Interviewer: An exposed tyrosine, following two lysines in a loop, stands out at this site. The protein is a cyanophycinase from the Microgenomates group, possibly just one domain, and the binder is a nanobody, numbered sequentially along its chain.

The target: MNADIIIGESSGAMIVGEFRPTYQNNKTIVTKGLGILKDTIIEAHYTQRDNHQALRDEMKMSGVEYGIGIDNNTGIIIDTKTYPKKYDVVGSGLVELIKKS

The starting nanobody: QVQLVESGGGLVQPGRSLRLSCAASGYDFEFLYMAWYRQAPGKQRELVASIQPDGSPTYADSVKGRFTISRDNGKNTVYLQMNSLKPEDTAVYYCNVIGGEYWGQGTQVTVSS

This is the structural model for those sequences.
Amino acid sequence: MNADIIIGESSGAMIVGEFRPTYQNNKTIVTKGLGILKDTIIEAHYTQRDNHQALRDEMKMSGVEYGIGIDNNTGIIIDTKTYPKKYDVVGSGLVELIKKS
Amino acid sequence: QVQLVESGGGLVQPGRSLRLSCAASGYDFEFLYMAWYRQAPGKQRELVASIQPDGSPTYADSVKGRFTISRDNGKNTVYLQMNSLKPEDTAVYYCNVIGGEYWGQGTQVTVSS
Repeated sequence: MNADIIIGESSGAMIVGEFRPTYQNNKTIVTKGLGILKDTIIEAHYTQRDNHQALRDEMKMSGVEYGIGIDNNTGIIIDTKTYPKKYDVVGSGLVELIKKS
Repeated sequence: QVQLVESGGGLVQPGRSLRLSCAASGYDFEFLYMAWYRQAPGKQRELVASIQPDGSPTYADSVKGRFTISRDNGKNTVYLQMNSLKPEDTAVYYCNVIGGEYWGQGTQVTVSS
């Protein structure tokens, strides 16, 4: 893949990361994503479902360096050469990028 | 819980300068895309300047060349240096993360002779 621009929106963004949350029997587990955005897990409905702690738990489960929370109706535009130091936000809500503590 | 505390506003004469500060807590600040906004009476809140995690800024045309946004990740703080102030800059100034729903009290800037 020679295009270095990644666009992820809402729930559709979750598969872009190296790992993705998967919901089963009222539990979240992590499974492989497409790995387009390395060392990253993405959580949707971030504000709307108060997924702040869920994202942190998912980061711990997967061992990734970065987590991205994305609100409903919100997207992120990433150039992989400058990620995570620059990114654009499109749509109406929040994108919160956090680093493993 | 998120807190945003703006400070540094005041009453100044046209042509003078002010430096605003925004202390942010409750966020993982280092990688946030932050911005300053302002709201004049009877108007909608408007974006004034934004700053990427790496310090790359953008500016509204009305303030370009006069205002400078900066950040100190060690202090979880964003700054707005406002030079050559005009009466049209009179507003309450707010900081936030891009897309954030929670707002601080803001800081009043009044430019008047």

How do they meet?

Designer: Nothing here is a binding measurement; all structures and outcomes come from computational prediction. That tyrosine, target Tyr87, meets the nanobody's CDR1 and CDR2 loops. CDR1 also reaches target Tyr66, Pro84 and the strand from Glu96 to Lys99, while CDR3 touches target Val89 and Leu94.

Interviewer: What does Phe31→Leu/Tyr33→Ile do in CDR1?

Designer: It gives a better predicted binder, which becomes the current lead. Leu31 keeps phenylalanine's contacts with target Tyr66, Pro84, Leu97 and Lys99. Ile33 still rests against target Tyr87 but loses a backbone hydrogen bond to it. Smaller aliphatic side chains may fit more comfortably, though neither substitution can be credited alone.

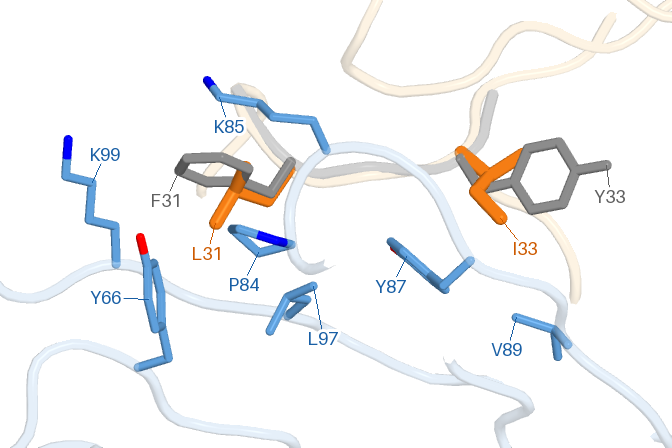
Phe31→Leu/Tyr33→Ile near target Tyr66, Tyr87 and Leu97, with old side chains gray, new ones orange and target residues blue. Here and below, any dashes link polar atoms that lie close in one sampled model; the text counts only contacts that most of the models share.

Interviewer: And Tyr27→Arg/Pro53→Ser?

Designer: That variant is expected to be a much weaker binder, with no reliable docking. In the lead, Tyr27 only grazes target Glu96, whereas CDR2's Pro53 sits against target Lys85 and Tyr87. Losing proline's rigid, nonpolar ring is a plausible cause.

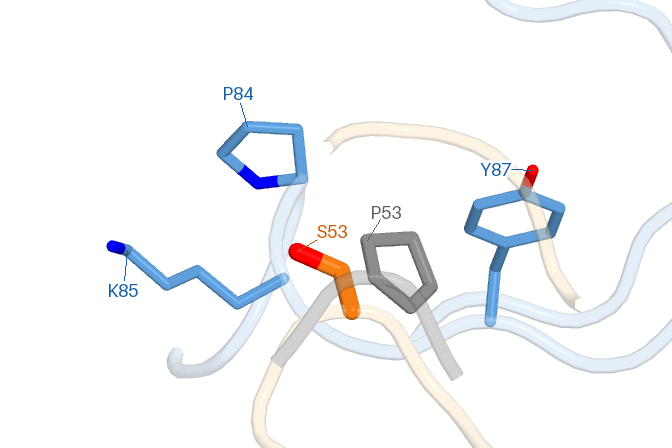
Pro53→Ser beside target Pro84, Lys85 and Tyr87.

Interviewer: What about Ile98→Pro/Gly100→Leu in CDR3?

Designer: This is a better predicted binder, and both substitutions carry forward. Pro98 gives up isoleucine's contact with target Val89, but Leu100 covers target Leu94, which glycine hardly reached, probably burying more hydrophobic surface. Leu31 gains contact with target Ile98, and Ile33 gains the backbone bond to target Tyr87, although Glu30 loses a salt bridge to target Lys85.

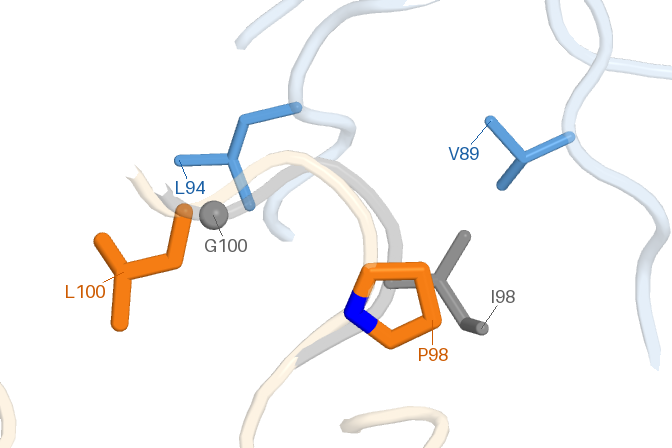
Ile98→Pro/Gly100→Leu near target Val89 and Leu94.

Interviewer: How does Gln52→Met fare in CDR2?

Designer: It is a far poorer predicted binder, with no dependable placement. Gln52 lies against target Lys86 and hydrogen-bonds to the backbone of target Tyr87. Methionine is similar in size but lacks the amide, suggesting that this bond matters.

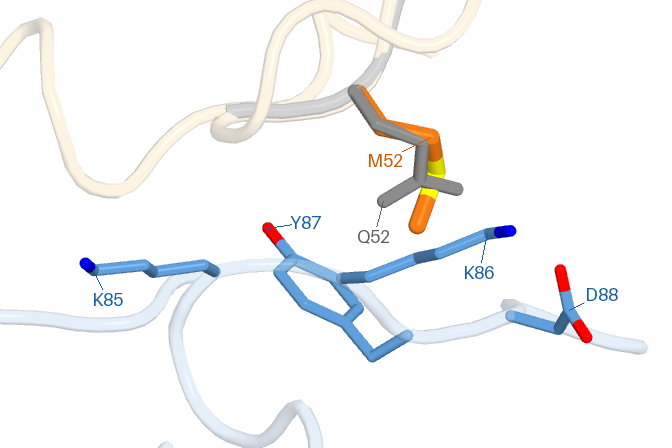
Gln52→Met overlaid on the lead's pose, near target Lys86 and Tyr87.

Interviewer: Take Leu31→Tyr/Pro53→Met.

Designer: Expect a much weaker binder; the model cannot position it with confidence. Tyrosine may crowd the pocket Leu31 fills between target Tyr66, Pro84 and Leu97, and methionine removes the proline ring beside target Tyr87. Either could be responsible.

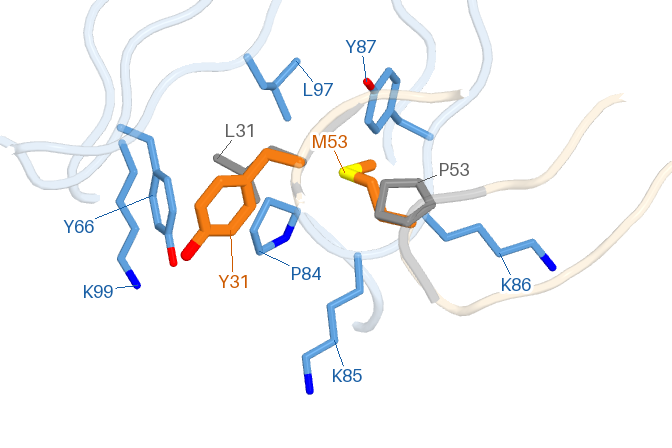
Leu31→Tyr/Pro53→Met overlaid on the lead's pose, near target Tyr66, Tyr87 and Leu97.

Interviewer: And Leu31→Met/Pro98→Ile?

Designer: The pair makes a poorer predicted binder. Met31 keeps most of leucine's contacts but misses target Ile98. The binder's restored Ile98 regains target Val89, yet Ile33 loses its backbone bond to target Tyr87. That bond was also absent before proline arrived, hinting that CDR3 influences how CDR1 sits.

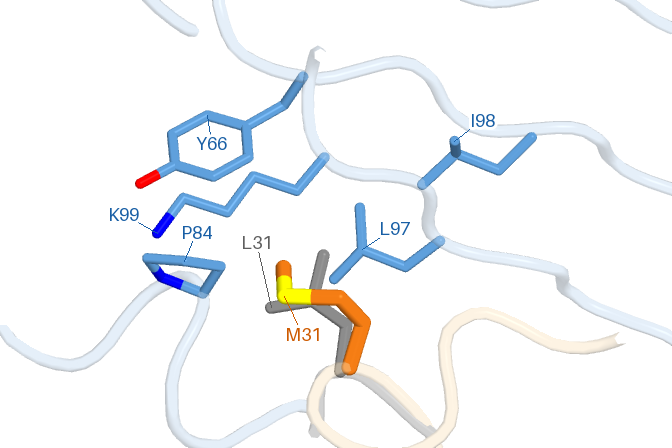
Leu31→Met among target Tyr66, Pro84, Leu97, Ile98 and Lys99.

Interviewer: What happens with Gln52→Arg/Asp54→Asn?

Designer: It is expected to be a far weaker binder, and no trustworthy complex emerges. In the lead, Gln52 bonds to target Tyr87, and Asp54 pairs backbone to backbone with target Lys85. Adding positive charge and removing negative charge beside target Lys85 and Lys86 is probably unfavorable.

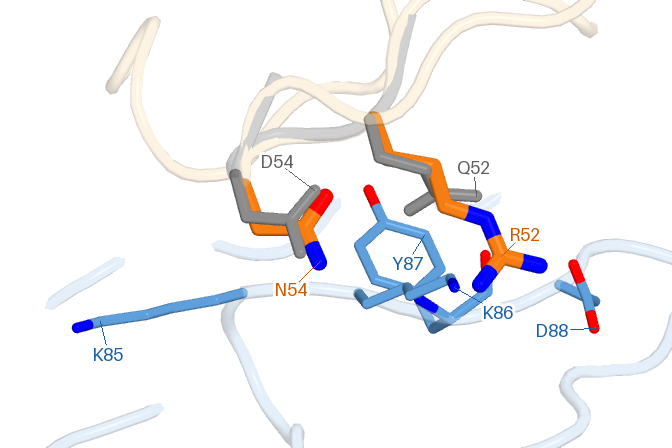
Gln52→Arg/Asp54→Asn overlaid on the lead's pose, near target Lys85, Lys86 and Tyr87.

Interviewer: And Pro53→Leu alone?

Designer: It is a much poorer predicted binder. Leucine still touches target Lys85 and Tyr87, and Gln52 gains a hydrogen bond to target Asp88. However, Leu31 loses target Tyr66 and Pro84, and Ile33 loses its backbone bond. Proline's compact shape seems to let CDR1 seat properly.

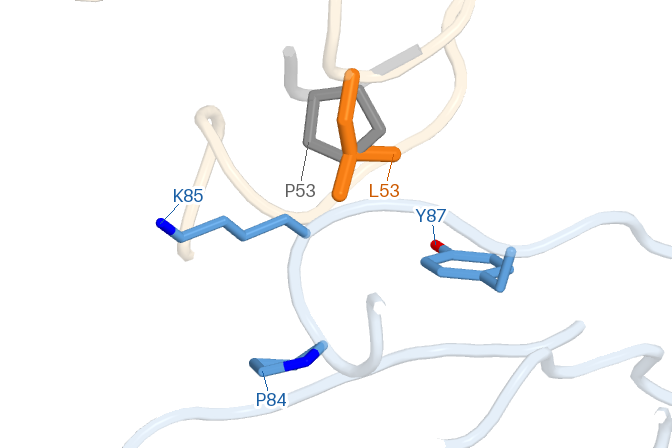
Pro53→Leu beside target Pro84, Lys85 and Tyr87.

Interviewer: What comes of Asp28→Arg/Ile33→Leu in CDR1?

Designer: A weaker binder is expected. Asp28 contacts target Ile98 and hydrogen-bonds to the backbone of target Lys99; arginine does neither, merely skimming target Lys99 to Ser101. Leu33 retains target Tyr87 and adds Val89, so suspicion falls on placing arginine beside lysines.

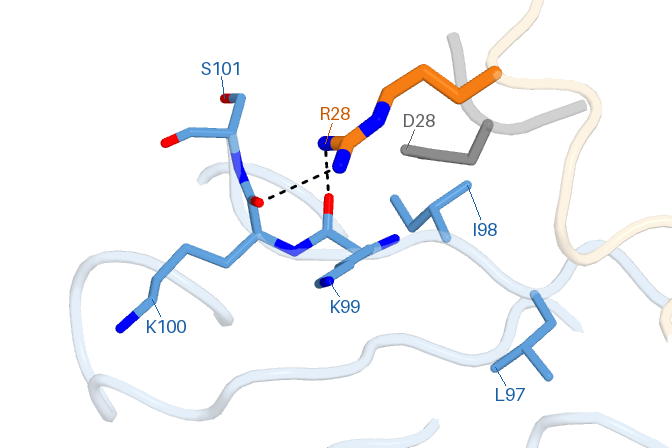
Asp28→Arg near target Ile98, Lys99, Lys100 and Ser101.

Interviewer: How about Tyr27→Phe?

Designer: This is expected to be a stronger binder and becomes the current lead. Tyr27 has no consistent target contact at this stage, and phenylalanine, which simply lacks the hydroxyl, only brushes target Glu96. The contacts don't explain the gain.

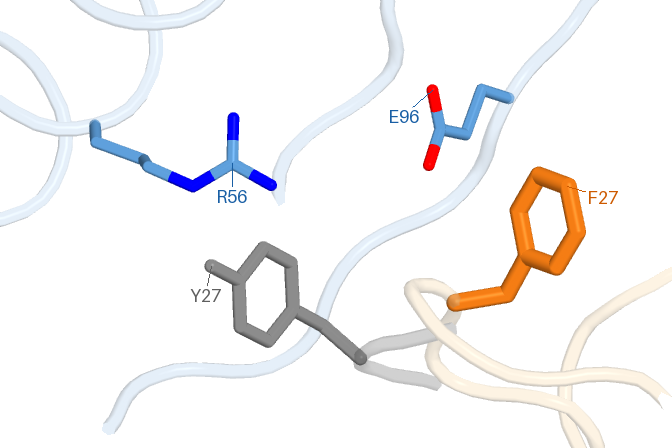
Tyr27→Phe near target Arg56 and Glu96.

Interviewer: And Phe27→His/Asp28→Met?

Designer: That is a far poorer predicted binder. His27 makes only glancing contact with target Arg56 and Glu96. Met28 still lies against target Ile98 and Lys99 but lacks aspartate's hydrogen bond to the backbone. Nonpolar contact apparently cannot replace it, though histidine may share the blame.

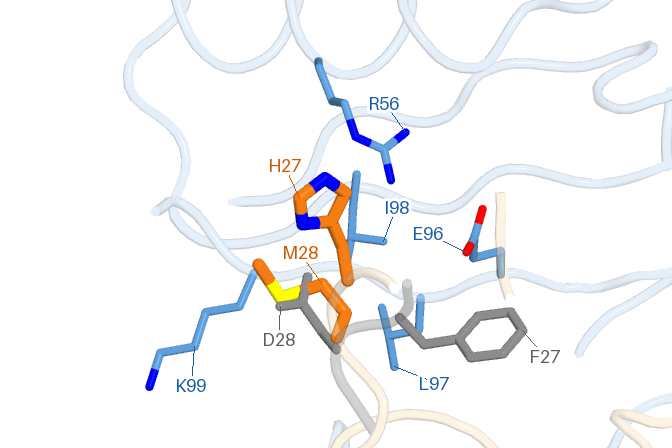
Phe27→His/Asp28→Met near target Arg56, Glu96, Ile98 and Lys99.

Interviewer: What does Phe27→Val/Pro98→Asp give?

Designer: A poorer predicted binder. As before, position 27 just brushes target Glu96, and position 98 just brushes target Gly93 and Leu94. With contacts unchanged, the cause is unclear; the two rings might help shape their own loops.

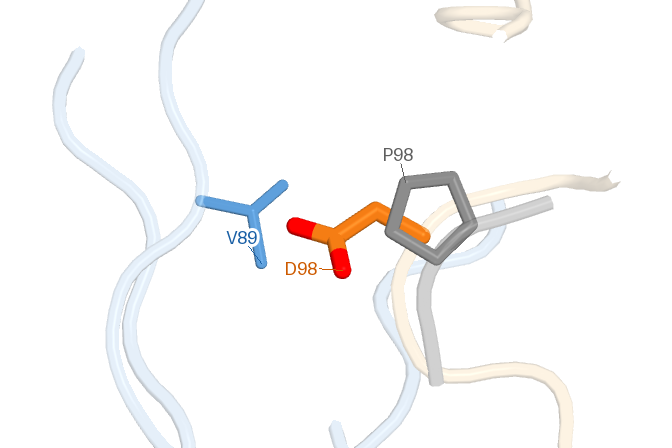
Pro98→Asp near target Val89.

Interviewer: And Gly26→Arg/Leu31→Asn, both in CDR1?

Designer: The variant is expected to be a much weaker binder, and it shifts on the target. Arg26 loses glycine's faint contact with target Glu96. Asn31 keeps the backbone bond to target Tyr87, but of leucine's five packing partners only Leu97 remains. A polar amide probably suits this largely hydrophobic pocket badly.

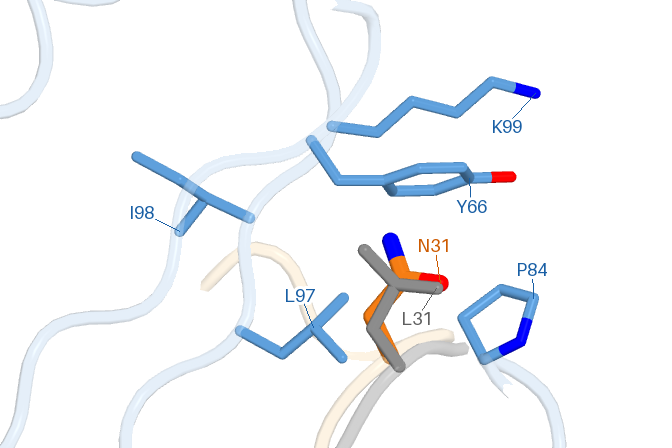
Leu31→Asn among target Tyr66, Pro84, Leu97, Ile98 and Lys99.

Interviewer: How does Asp28→Leu/Pro53→Glu compare?

Designer: It is a far poorer predicted binder, without a credible docked position. Leucine cannot make aspartate's hydrogen bond to target Lys99, and glutamate replaces the ring against target Tyr87. Their separate effects are unknown.

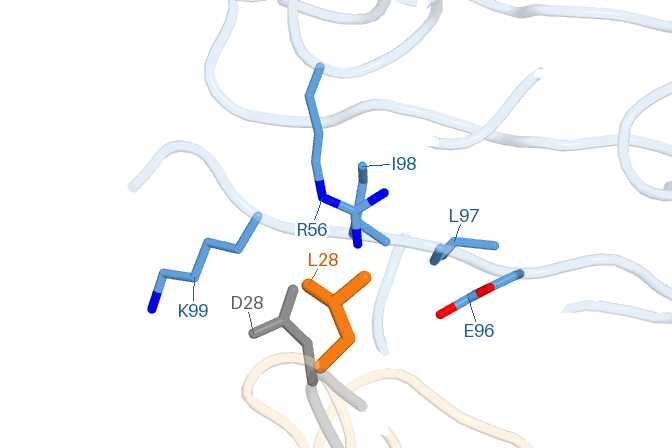
Asp28→Leu overlaid on the lead's pose, near target Ile98 and Lys99.

Interviewer: Consider Leu31→Ile/Pro98→Ile.

Designer: We expect a weaker binder. Ile31 preserves all of leucine's contacts, the binder's Ile98 reaches target Val89, and Leu32 adds target Leu97, so lost contacts are not the explanation. Every replacement of Pro98 has accompanied a decline, though always with another substitution present.

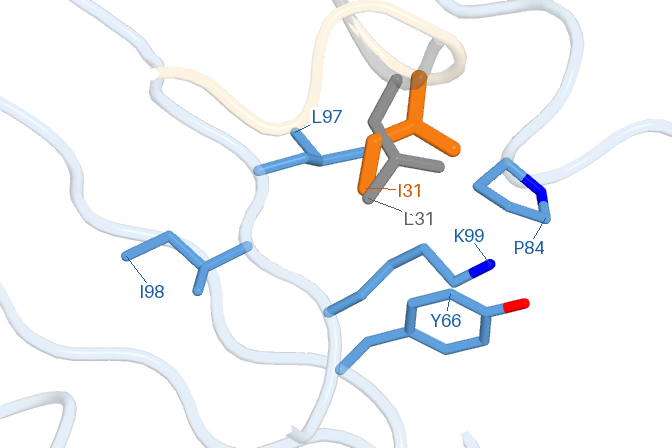
Leu31→Ile among target Tyr66, Pro84, Leu97, Ile98 and Lys99.

Interviewer: And Ile33→Gln/Pro53→Asp?

Designer: It is a much poorer predicted binder, and its placement is uncertain. Both original side chains lie against target Tyr87. Polar replacements presumably strip that ring of its nonpolar cover, and nearby lysines evidently do not rescue the aspartate.

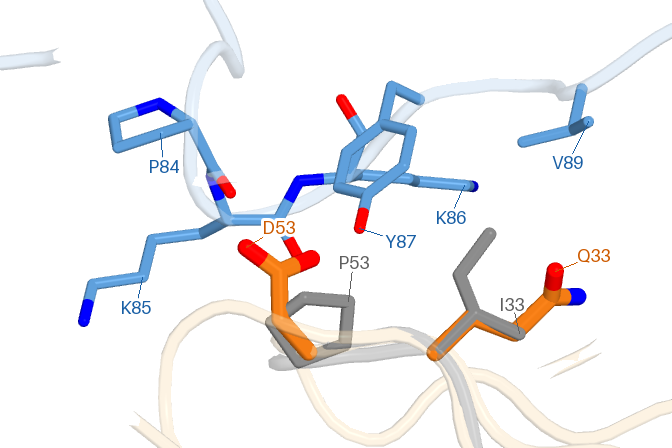
Ile33→Gln/Pro53→Asp overlaid on the lead's pose, near target Lys85 and Tyr87.

Interviewer: What about Glu30→Leu in CDR1?

Designer: It is expected to be a weaker binder. Glu30 only lightly touches target Lys85 and Lys99, and leucine grazes just the latter. Yet Asp28 loses its hydrogen bond, and both Asp28 and Leu31 lose target Ile98. The negative charge may help hold the loop between those lysines.

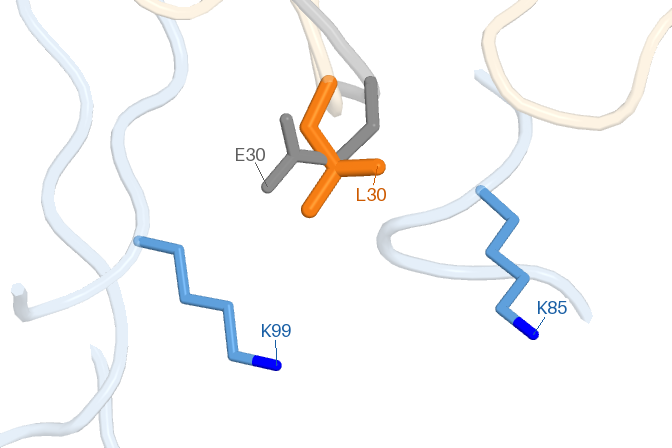
Glu30→Leu near target Lys85 and Lys99.

Interviewer: And Gln52→Asn?

Designer: It is about equal as a predicted binder, so the lead stays. The shorter amide keeps the contact with target Lys86 and the bond to target Tyr87's backbone, while Ser56 also reaches target Lys86. Given the methionine result, the amide appears to matter more than length.

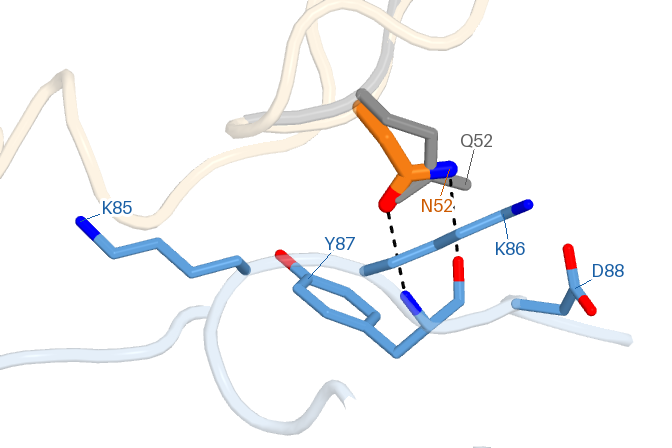
Gln52→Asn near target Lys86 and Tyr87.

Interviewer: What does Glu101→Asp do in CDR3?

Designer: Predicted binding is essentially unchanged, and the substitution is not kept. Glutamate scarcely reaches target Thr47, and aspartate has no persistent contact, so shortening this peripheral side chain seems to cost little.

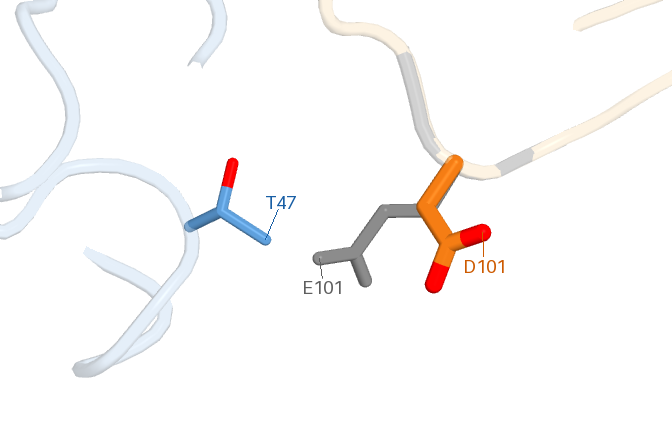
Glu101→Asp near target Thr47.

Interviewer: Which design comes out best overall?

Designer: The one carrying Tyr27→Phe/Phe31→Leu/Tyr33→Ile/Ile98→Pro/Gly100→Leu. It is a far better predicted binder than the start, with a confidently modelled interface.

Its sequence: QVQLVESGGGLVQPGRSLRLSCAASGFDFELLIMAWYRQAPGKQRELVASIQPDGSPTYADSVKGRFTISRDNGKNTVYLQMNSLKPEDTAVYYCNVPGLEYWGQGTQVTVSS

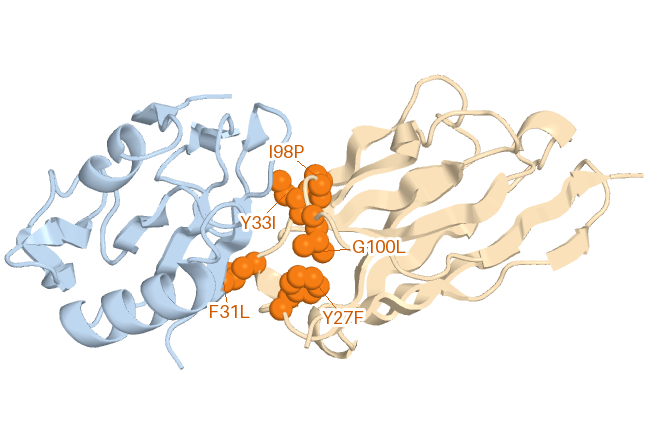
The final complex, with the target pale blue, the binder pale orange and side chains that differ from the start as orange spheres.

Interviewer: So what does this target want from a binder?

Designer: The predictions favor nonpolar cover for target Tyr87 from Ile33 and Pro53, with backbone hydrogen bonds from positions 31 and 33 and an amide, glutamine or asparagine, at 52. They favor leucine at 31 in the pocket around target Tyr66, Pro84 and Leu97, and acidic residues at 28, 30 and 54 near the target's lysines. Leu100 against target Leu94 is favored together with Pro98, as is Phe27, for reasons the contacts leave open. They argue against replacing Pro53, putting a polar residue at 31, removing the hydrogen-bonding groups at 28 or 52, or bringing arginine up to those lysines, although several of these warnings rest on paired substitutions.